Side-chain changes in a nanobody modelled against a Paenibacillus DUF1871 protein

Target, a DUF1871 family protein from an unclassified Paenibacillus: MNISYDKVEDVINKWDPINLFPLFPPDEYKKEIDFIANFTKKSNDTKEIANYIYVIFTEHFGETVFDKDRDECLTIANSLLE

Starting nanobody: QVQLQESGGGVVGPGGSLRLACAFSGRTLGIYSVAWFRQTPGEERDFVAAILFAIGRISYGDFVEGRFTITRDNAKNTVNLQMNFLKPEDTADYYCAAAQKLGRGNYDVYWGQGTQVTVSS

Predicted starting complex, target first:
């Protein structure tokens, strides 16, 4: 299964784990989406994708602001492969 | 619960500067982001700038083109918008808004009443 950029964008934007979209523009997750989409060209393993999502959001937003656990990231990774 | 009051609007000539302030008070614990929007009659609000408090992540609308700067002043409980090189097309009502996290899955947004900026020759 080839995960499209548009699929990653749709899933991440609907997830909005930092709750940016009350106030930030709709492309604010572009950096995170770019990194995730590129990673999914190299892996289709849901556990690897979920870990990558967790790491990217933790690195970009910090553990105080990004408060989702690895199980939620796994749910998001599964949504990408649907 | 949270009160927002904008100030600093006014009339200025092209190329001029204004400094807007968004003062917030009341139950301010949990505010994590503040943004500025602008609106002209008959149009939807345009995004101007936003700041995410915890990590200082800032975003600007494309039309800003480096002319505006958003900053947070913790001592005064304000978020400011420094506007330089103002153009007639910057004429609008400017609104601040604050996002507050009240608990898991429970978020609110508060809006100010707006402050008018008029750029005329």
């Amino acid at each position: 299964m080839n995960i499209s950029y548009d699929k990653v964008e749709d899933v991440i934007n609907k997830w909005d784990p930092i709750n940016l979209f009350p106030l930030f523009p709709p492309d604010e997750y572009k950096k995170e989406i770019d990194f995730i989409a590129n990673f999914t060209k190299k892996s289709n393993d849901t556990k690897e994708i979920a870990n990558y999502i967790y790491v990217i959001f933790t690195e970009h937003f910090g553990e105080t602001v990004f408060d989702k656990d690895r199980d939620e990231c796994l749910t998001i990774a599964n949504s990408l492969l649907e | 619960q949270v009160q927002l009051q904008e100030s600093g609007g006014g009339v200025v000539g092209p190329g001029g500067s204004l400094r807007l302030a968004c003062a917030f008070s009341g139950r301010t614990l949990g505010i994590y982001s503040v943004a500025w929007f602008r609106q002209t009659p008959g149009e939807e609000r345009d995004f101007v700038a936003a700041i995410l408090f915890a990590i200082g992540r800032i975003s600007y609308g494309d039309f800003v083109e480096g002319r505006f700067t958003i900053t947070r002043d913790n001592a005064k409980n304000t978020v400011n918008l420094q506007m330089n090189f103002l153009k007639p097309e910057d004429t609008a009502d400017y609104y601040c808004a604050a996002a507050q996290k009240l608990g898991r899955g429970n978020y609110d947004v508060y809006w100010g009443q707006g402050t008018q900026v008029t750029v005329s020759s």

The site comprised target loop residues Asp16, Ile18 to Pro25 and Val65, with helical Glu28, Glu32, His60 and Phe61. Numbering is sequential along each chain and follows no antibody scheme. All structures and outcomes here were predicted by computation, and none was measured.

1. Predicted binding went down with Ser33 to Pro (CDR1) and Ala97 to Tyr (CDR3), so the starting design was retained. Both positions had only skirted the target. Pro33 now met target Phe24, and Tyr97 met Leu23 and Phe24, perhaps crowding this hydrophobic loop.

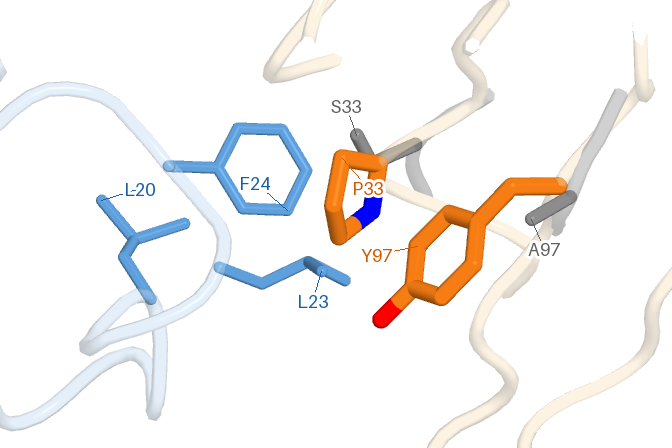
Ser33 to Pro and Ala97 to Tyr near target Leu20, Leu23 and Phe24, with the old binder overlaid on the new pose (old side chains gray, new orange, target blue). Dashes in these pictures mark polar contacts in a single prediction; only those that persist from model to model count as bonds in the text.

2. Modelled with Tyr32 to Ile and Val34 to Ala in CDR1, the nanobody seemed a stronger binder and became the best design so far. Ile32 gave up the tyrosine's hydrogen bonds to target Asn19, while position 34 remained marginal. Binder Leu52 gained target Ile18, and binder Lys101 lost its salt bridge to target Asp67. These contacts did not readily explain the improvement.

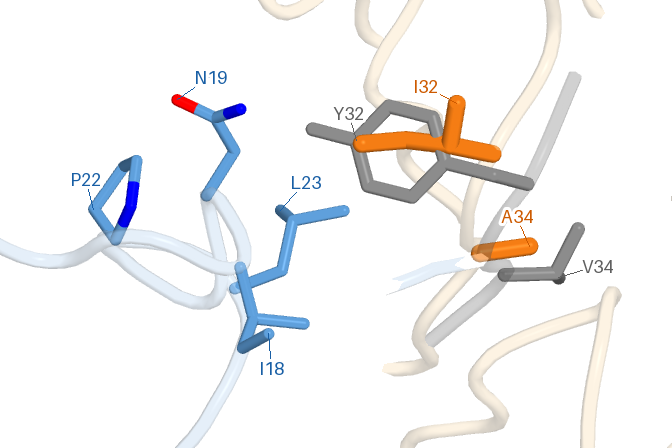
Tyr32 to Ile and Val34 to Ala beside target Ile18, Asn19, Pro22 and Leu23.

3. Ala98 to Ile and Val109 to Leu in CDR3 left predicted binding essentially unmoved and were not kept. Position 98 still only grazed target Leu23, while Leu109 extended from Pro22 onto Leu23. The binder's Lys101 salt bridge returned, but its Arg57 lost the one to target Glu28, possibly offsetting any gain.

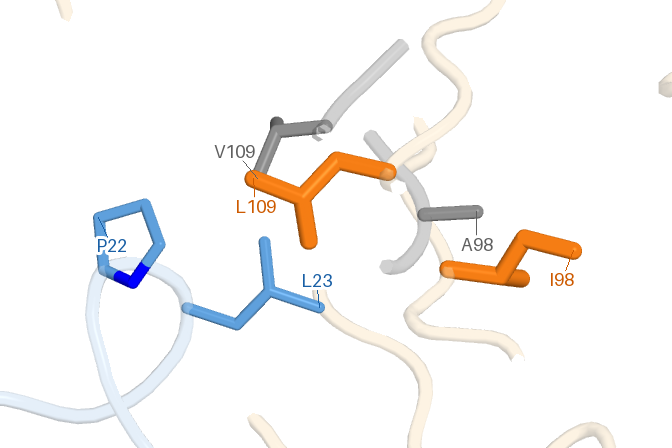
Ala98 to Ile and Val109 to Leu near target Pro22 and Leu23.

4. For Ala35 to Met (CDR1) with Ala54 to Val (CDR2), the computed verdict was a severely impaired binder, which was discarded. Met35 reached beyond target Leu23 to Phe24, and Val54, previously peripheral, met Phe61. The pose shifted, separating binder Ile55 from Phe61 and breaking the salt bridge from binder Arg57 to target Glu28. The added bulk probably did not fit.

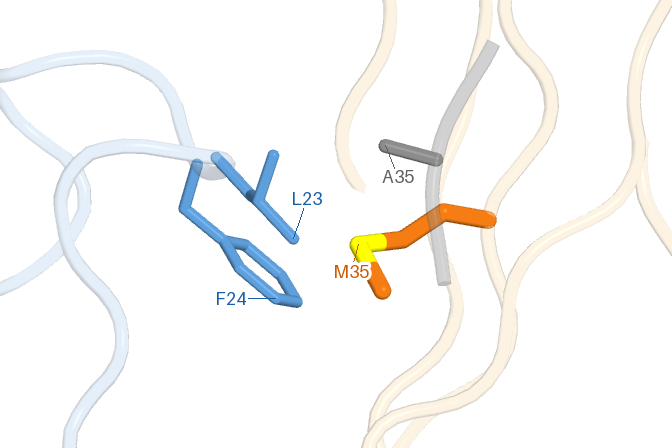
Ala35 to Met beside target Leu23 and Phe24.

5. With Arg57 to Thr (CDR2) and Val109 to Trp (CDR3), modelled binding appeared greatly diminished, and neither change was kept. Arginine had formed salt bridges with target Glu28 and Glu32, hydrogen-bonded to the Glu28 backbone and lain against Phe61. Short, neutral threonine did none of this, a plausible cause of the decline, although Trp109 also spread from target Pro22 onto Phe21 and Leu23.

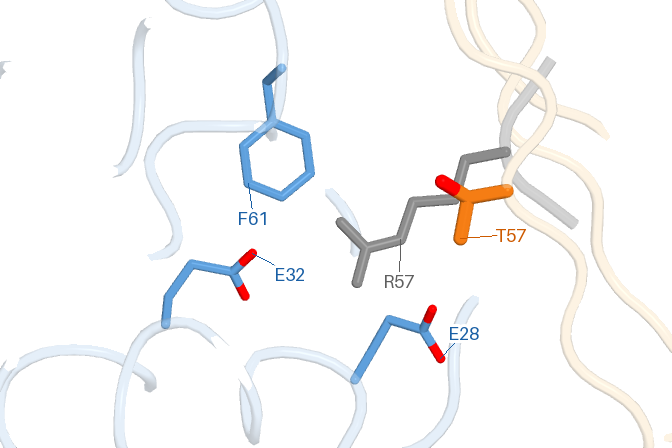
Arg57 to Thr near target Glu28, Glu32 and Phe61.

6. In silico, Ile32 to Leu with Leu102 to Asp (CDR3) improved affinity over the best design so far, and both were carried forward. Leu32 settled against target Asn19, which isoleucine had only brushed, and binder Val109 gained target Leu23. Position 102 made no lasting contact in either form. Aspartate may suit a solvent-facing position, but the two contributions could not be separated.

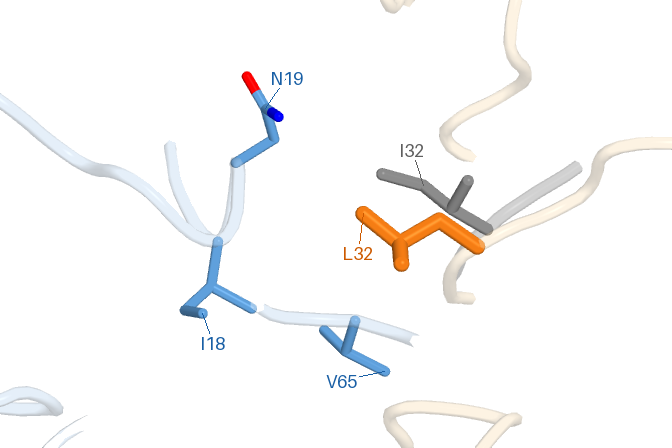
Ile32 to Leu near target Ile18, Asn19 and Val65.

7. Predicted binding stayed put with Ile55 to Val and Ser59 to Thr in CDR2, and the pair was not adopted. Valine preserved the contact with target Phe61. Threonine, like serine, rested on target Phe24 and Pro25 and hydrogen-bonded to Glu28, against which it now also leaned. Conserving the chemistry apparently sufficed.

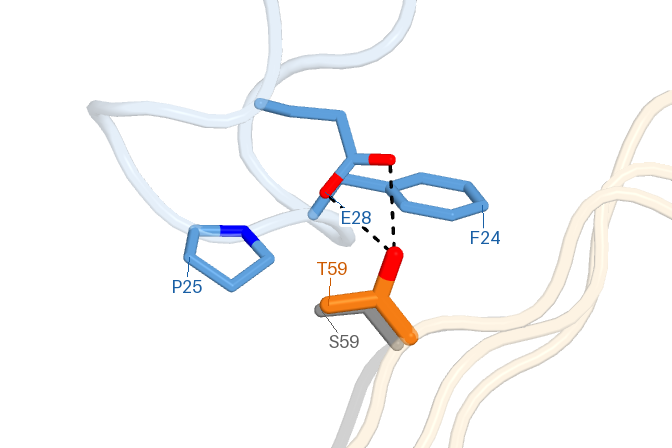
Ser59 to Thr beside target Phe24, Pro25 and Glu28.

8. The design with Leu52 to Lys and Ser59 to His in CDR2 seemed a far weaker binder in the model and was dropped. Leu52 had nestled among target Ile18, Leu20, Phe24 and Phe61, and Ser59 had bonded to Glu28. No reliable pose emerged, so the new contacts were unknown. Burying a charge in that hydrophobic patch would probably be costly.

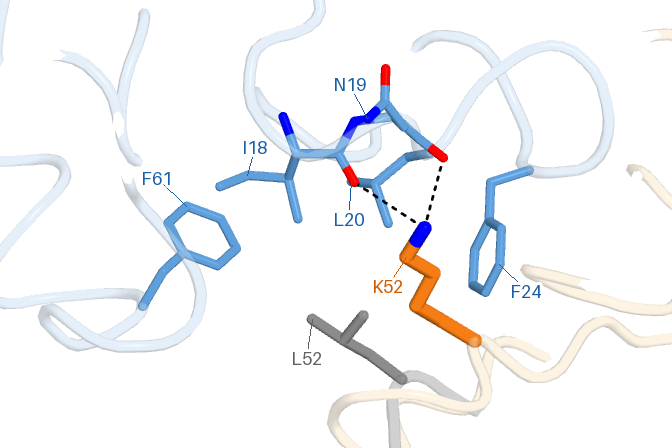
Leu52 to Lys with target Ile18, Asn19, Leu20, Phe24 and Phe61.

9. Ile51 to Asn (CDR2) and Ala99 to Ile (CDR3) pushed predicted binding in neither direction and were set aside. Position 51 stayed on the fringe of target Phe24. Ile99 closed the gap that alanine had left to target Leu23, but binder Val109 lost that residue and binder Leu52 lost target Leu20, suggesting that packing was merely redistributed.

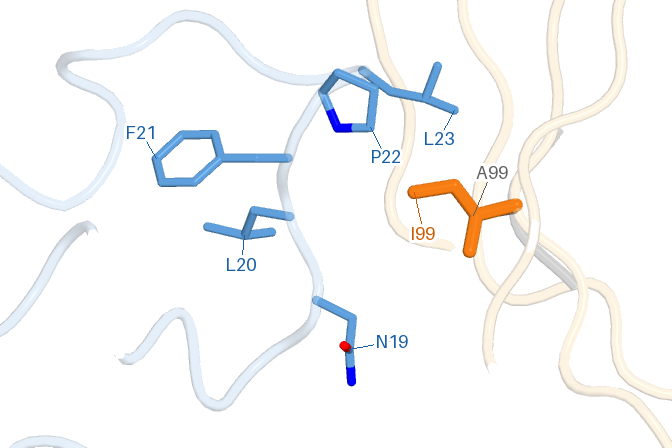
Ala99 to Ile beside the target loop from Asn19 to Leu23.

10. Ala34 to Pro with Ser59 to Ala was judged by the model to be a much poorer binder and was rejected. Ala59 still touched target Phe24 and Pro25 but lacked the hydroxyl that had bonded to Glu28. Pro34 lost a faint contact with target Leu23 and may have distorted the backbone. Either change could have been responsible.

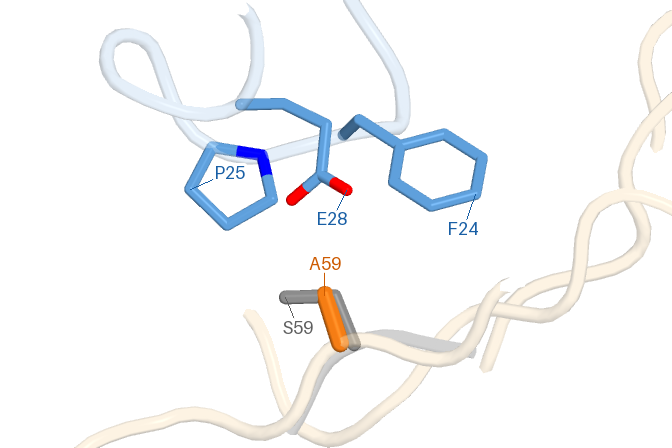
Ser59 to Ala near target Phe24, Pro25 and Glu28.

11. In the presence of Leu52 to Met and Ile55 to Trp, computed binding appeared sharply reduced, and both were discarded. Met52 held target Ile18 and Phe24 but relinquished Leu20 and Phe61. Trp55 kept Phe61, added Gly62 and Val65, and hydrogen-bonded to the His60 backbone. These outlying gains apparently could not replace the original fit in the hydrophobic patch.

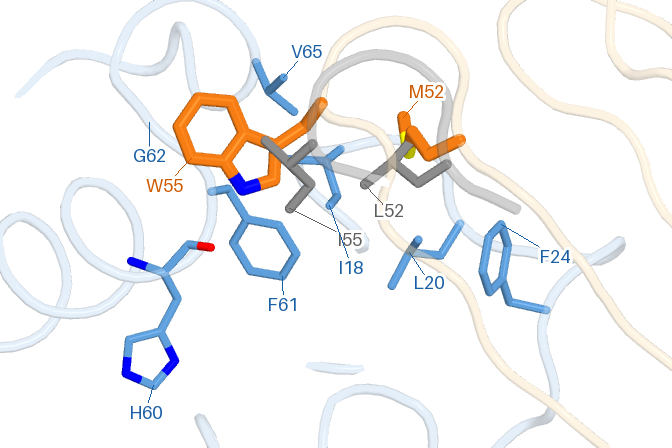
Leu52 to Met and Ile55 to Trp among target Ile18, Leu20, Phe24, His60, Phe61 and Val65.

12. With Ile55 to Tyr and Arg57 to His, computed affinity fell far below the best design so far, which was retained. Tyr55 left target Phe61 for Val65. His57 touched target Leu20, Phe24 and Phe61 and hydrogen-bonded to Glu28, but formed no salt bridges, while binder Leu52 lost Leu20 and Phe61. As in design 5, losing the positive charge probably contributed.

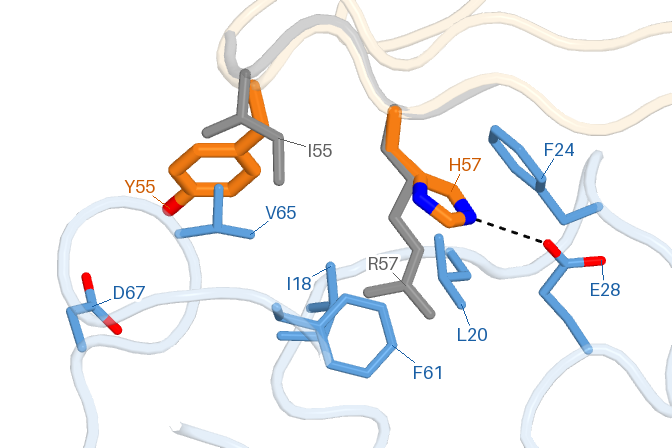
Ile55 to Tyr and Arg57 to His near target Leu20, Phe24, Glu28, Phe61 and Val65, with the old binder overlaid on the new pose.

13. Predicted binding held steady with Leu32 to Phe and Tyr107 to Gly (CDR3), which were not carried forward. Phe32 lay against target Asn19 as leucine had, whereas Gly107 abandoned the tyrosine's contact with that residue. The ring at 107 therefore seemed dispensable here, unless Phe32 compensated.

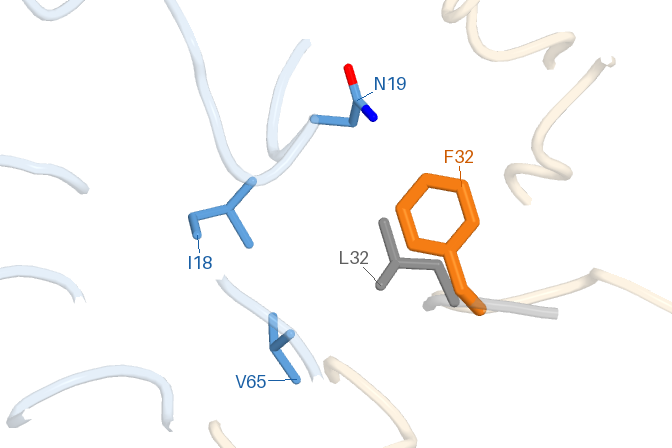
Leu32 to Phe near target Ile18, Asn19 and Val65.

14. Modelled with Ala35 to Lys and Tyr107 to Ala, the nanobody seemed a much weaker binder, and the changes were dropped. Lys35 still touched target Leu23, but binder Phe37 no longer did, and binder positions 32 and 107 both lost target Asn19. Since design 13 had tolerated removing Tyr107, a long, charged side chain beside Leu23 was the likelier cause.

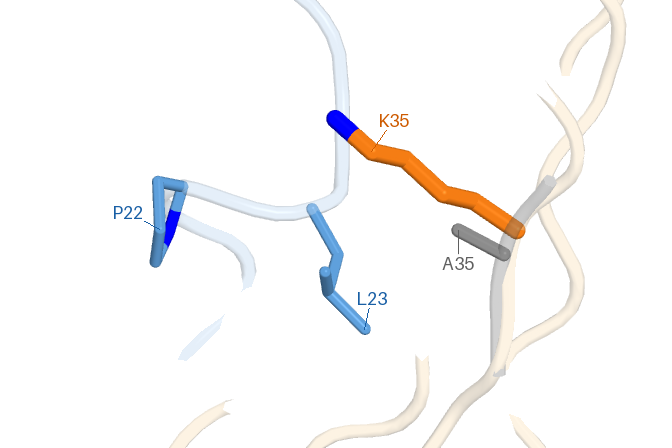
Ala35 to Lys beside target Pro22 and Leu23.

15. Leu32 to Ile and Ala99 to Lys pushed predicted binding upward, giving a new best design so far. Ile32 drew back from target Asn19. Where alanine had scarcely reached target Leu23, Lys99 lay along it and hydrogen-bonded to the backbone of Asn19 and Phe21, while binder Tyr107 gained a hydrogen bond to Asn19. An amine able to reach the loop's carbonyls could explain why this design advanced and the one with Ile99 did not, although lysine was never tested alone.

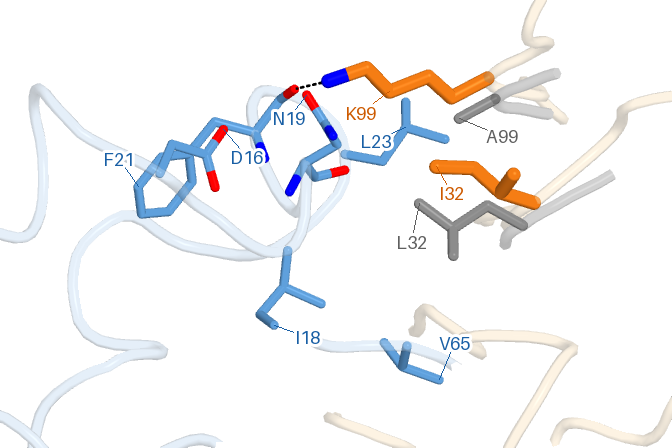
Ala99 to Lys and Leu32 to Ile near target Ile18, Asn19, Phe21 and Leu23.

16. For Ile55 to Gln with Ala98 to Arg, the predicted verdict was an impaired binder, and neither change was kept. Gln55 stayed on target Phe61 and added a hydrogen bond to the His60 backbone, while position 98 remained almost clear of Leu23. The contacts left the decline unexplained, though glutamine may suit an aromatic surface less well than isoleucine.

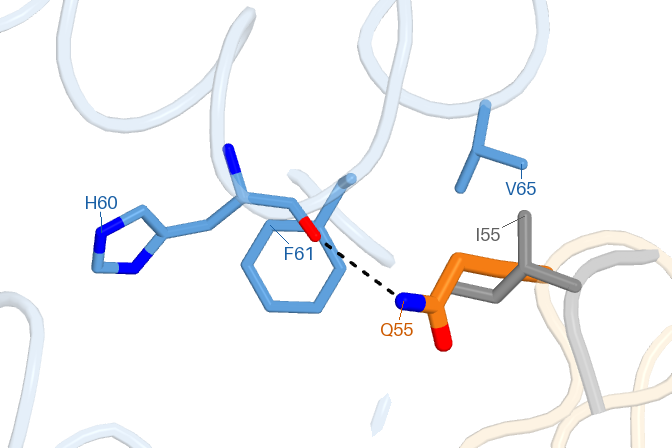
Ile55 to Gln near target His60, Phe61 and Val65.

Design 15 was the best overall, with a confidently modelled interface and predicted binding far better than at the start. Its net changes were Tyr32 to Ile, Val34 to Ala, Ala99 to Lys and Leu102 to Asp.

Final nanobody: QVQLQESGGGVVGPGGSLRLACAFSGRTLGIISAAWFRQTPGEERDFVAAILFAIGRISYGDFVEGRFTITRDNAKNTVNLQMNFLKPEDTADYYCAAKQKDGRGNYDVYWGQGTQVTVSS

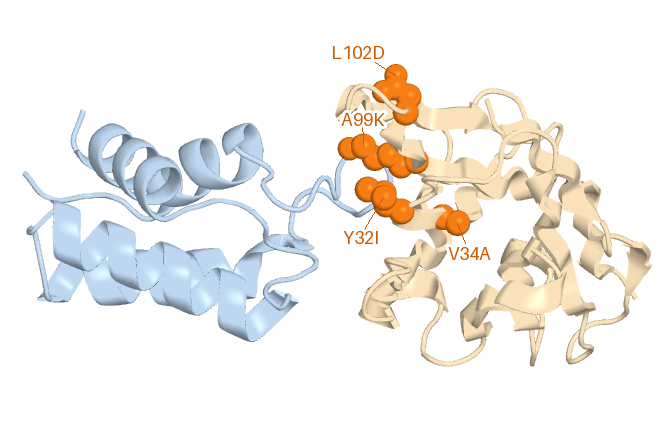
The final complex, with the target pale blue, the binder pale orange and side chains differing from the start as orange spheres.

The predictions favored a close, uncrowded fit around the target's hydrophobic loop: binder Ala35 and Phe37 at Leu23, Val109 at Pro22, Phe47 at Pro25, Ala50 at Phe24, and Leu52 across Leu20 and Phe24. A branched aliphatic residue at binder position 55 suited target Phe61. The favored polar anchors were Arg57 for target Glu28 and Glu32, serine or threonine at 59 for Glu28, and Lys99 for the loop backbone, while binder positions 32 and 107 appeared more permissive. With the caveat that changes came in pairs, the predictions argued against bulk at binder positions 35 and 97, replacing Leu52, large or polar residues at 55, and losing the charge at 57 or the hydroxyl at 59.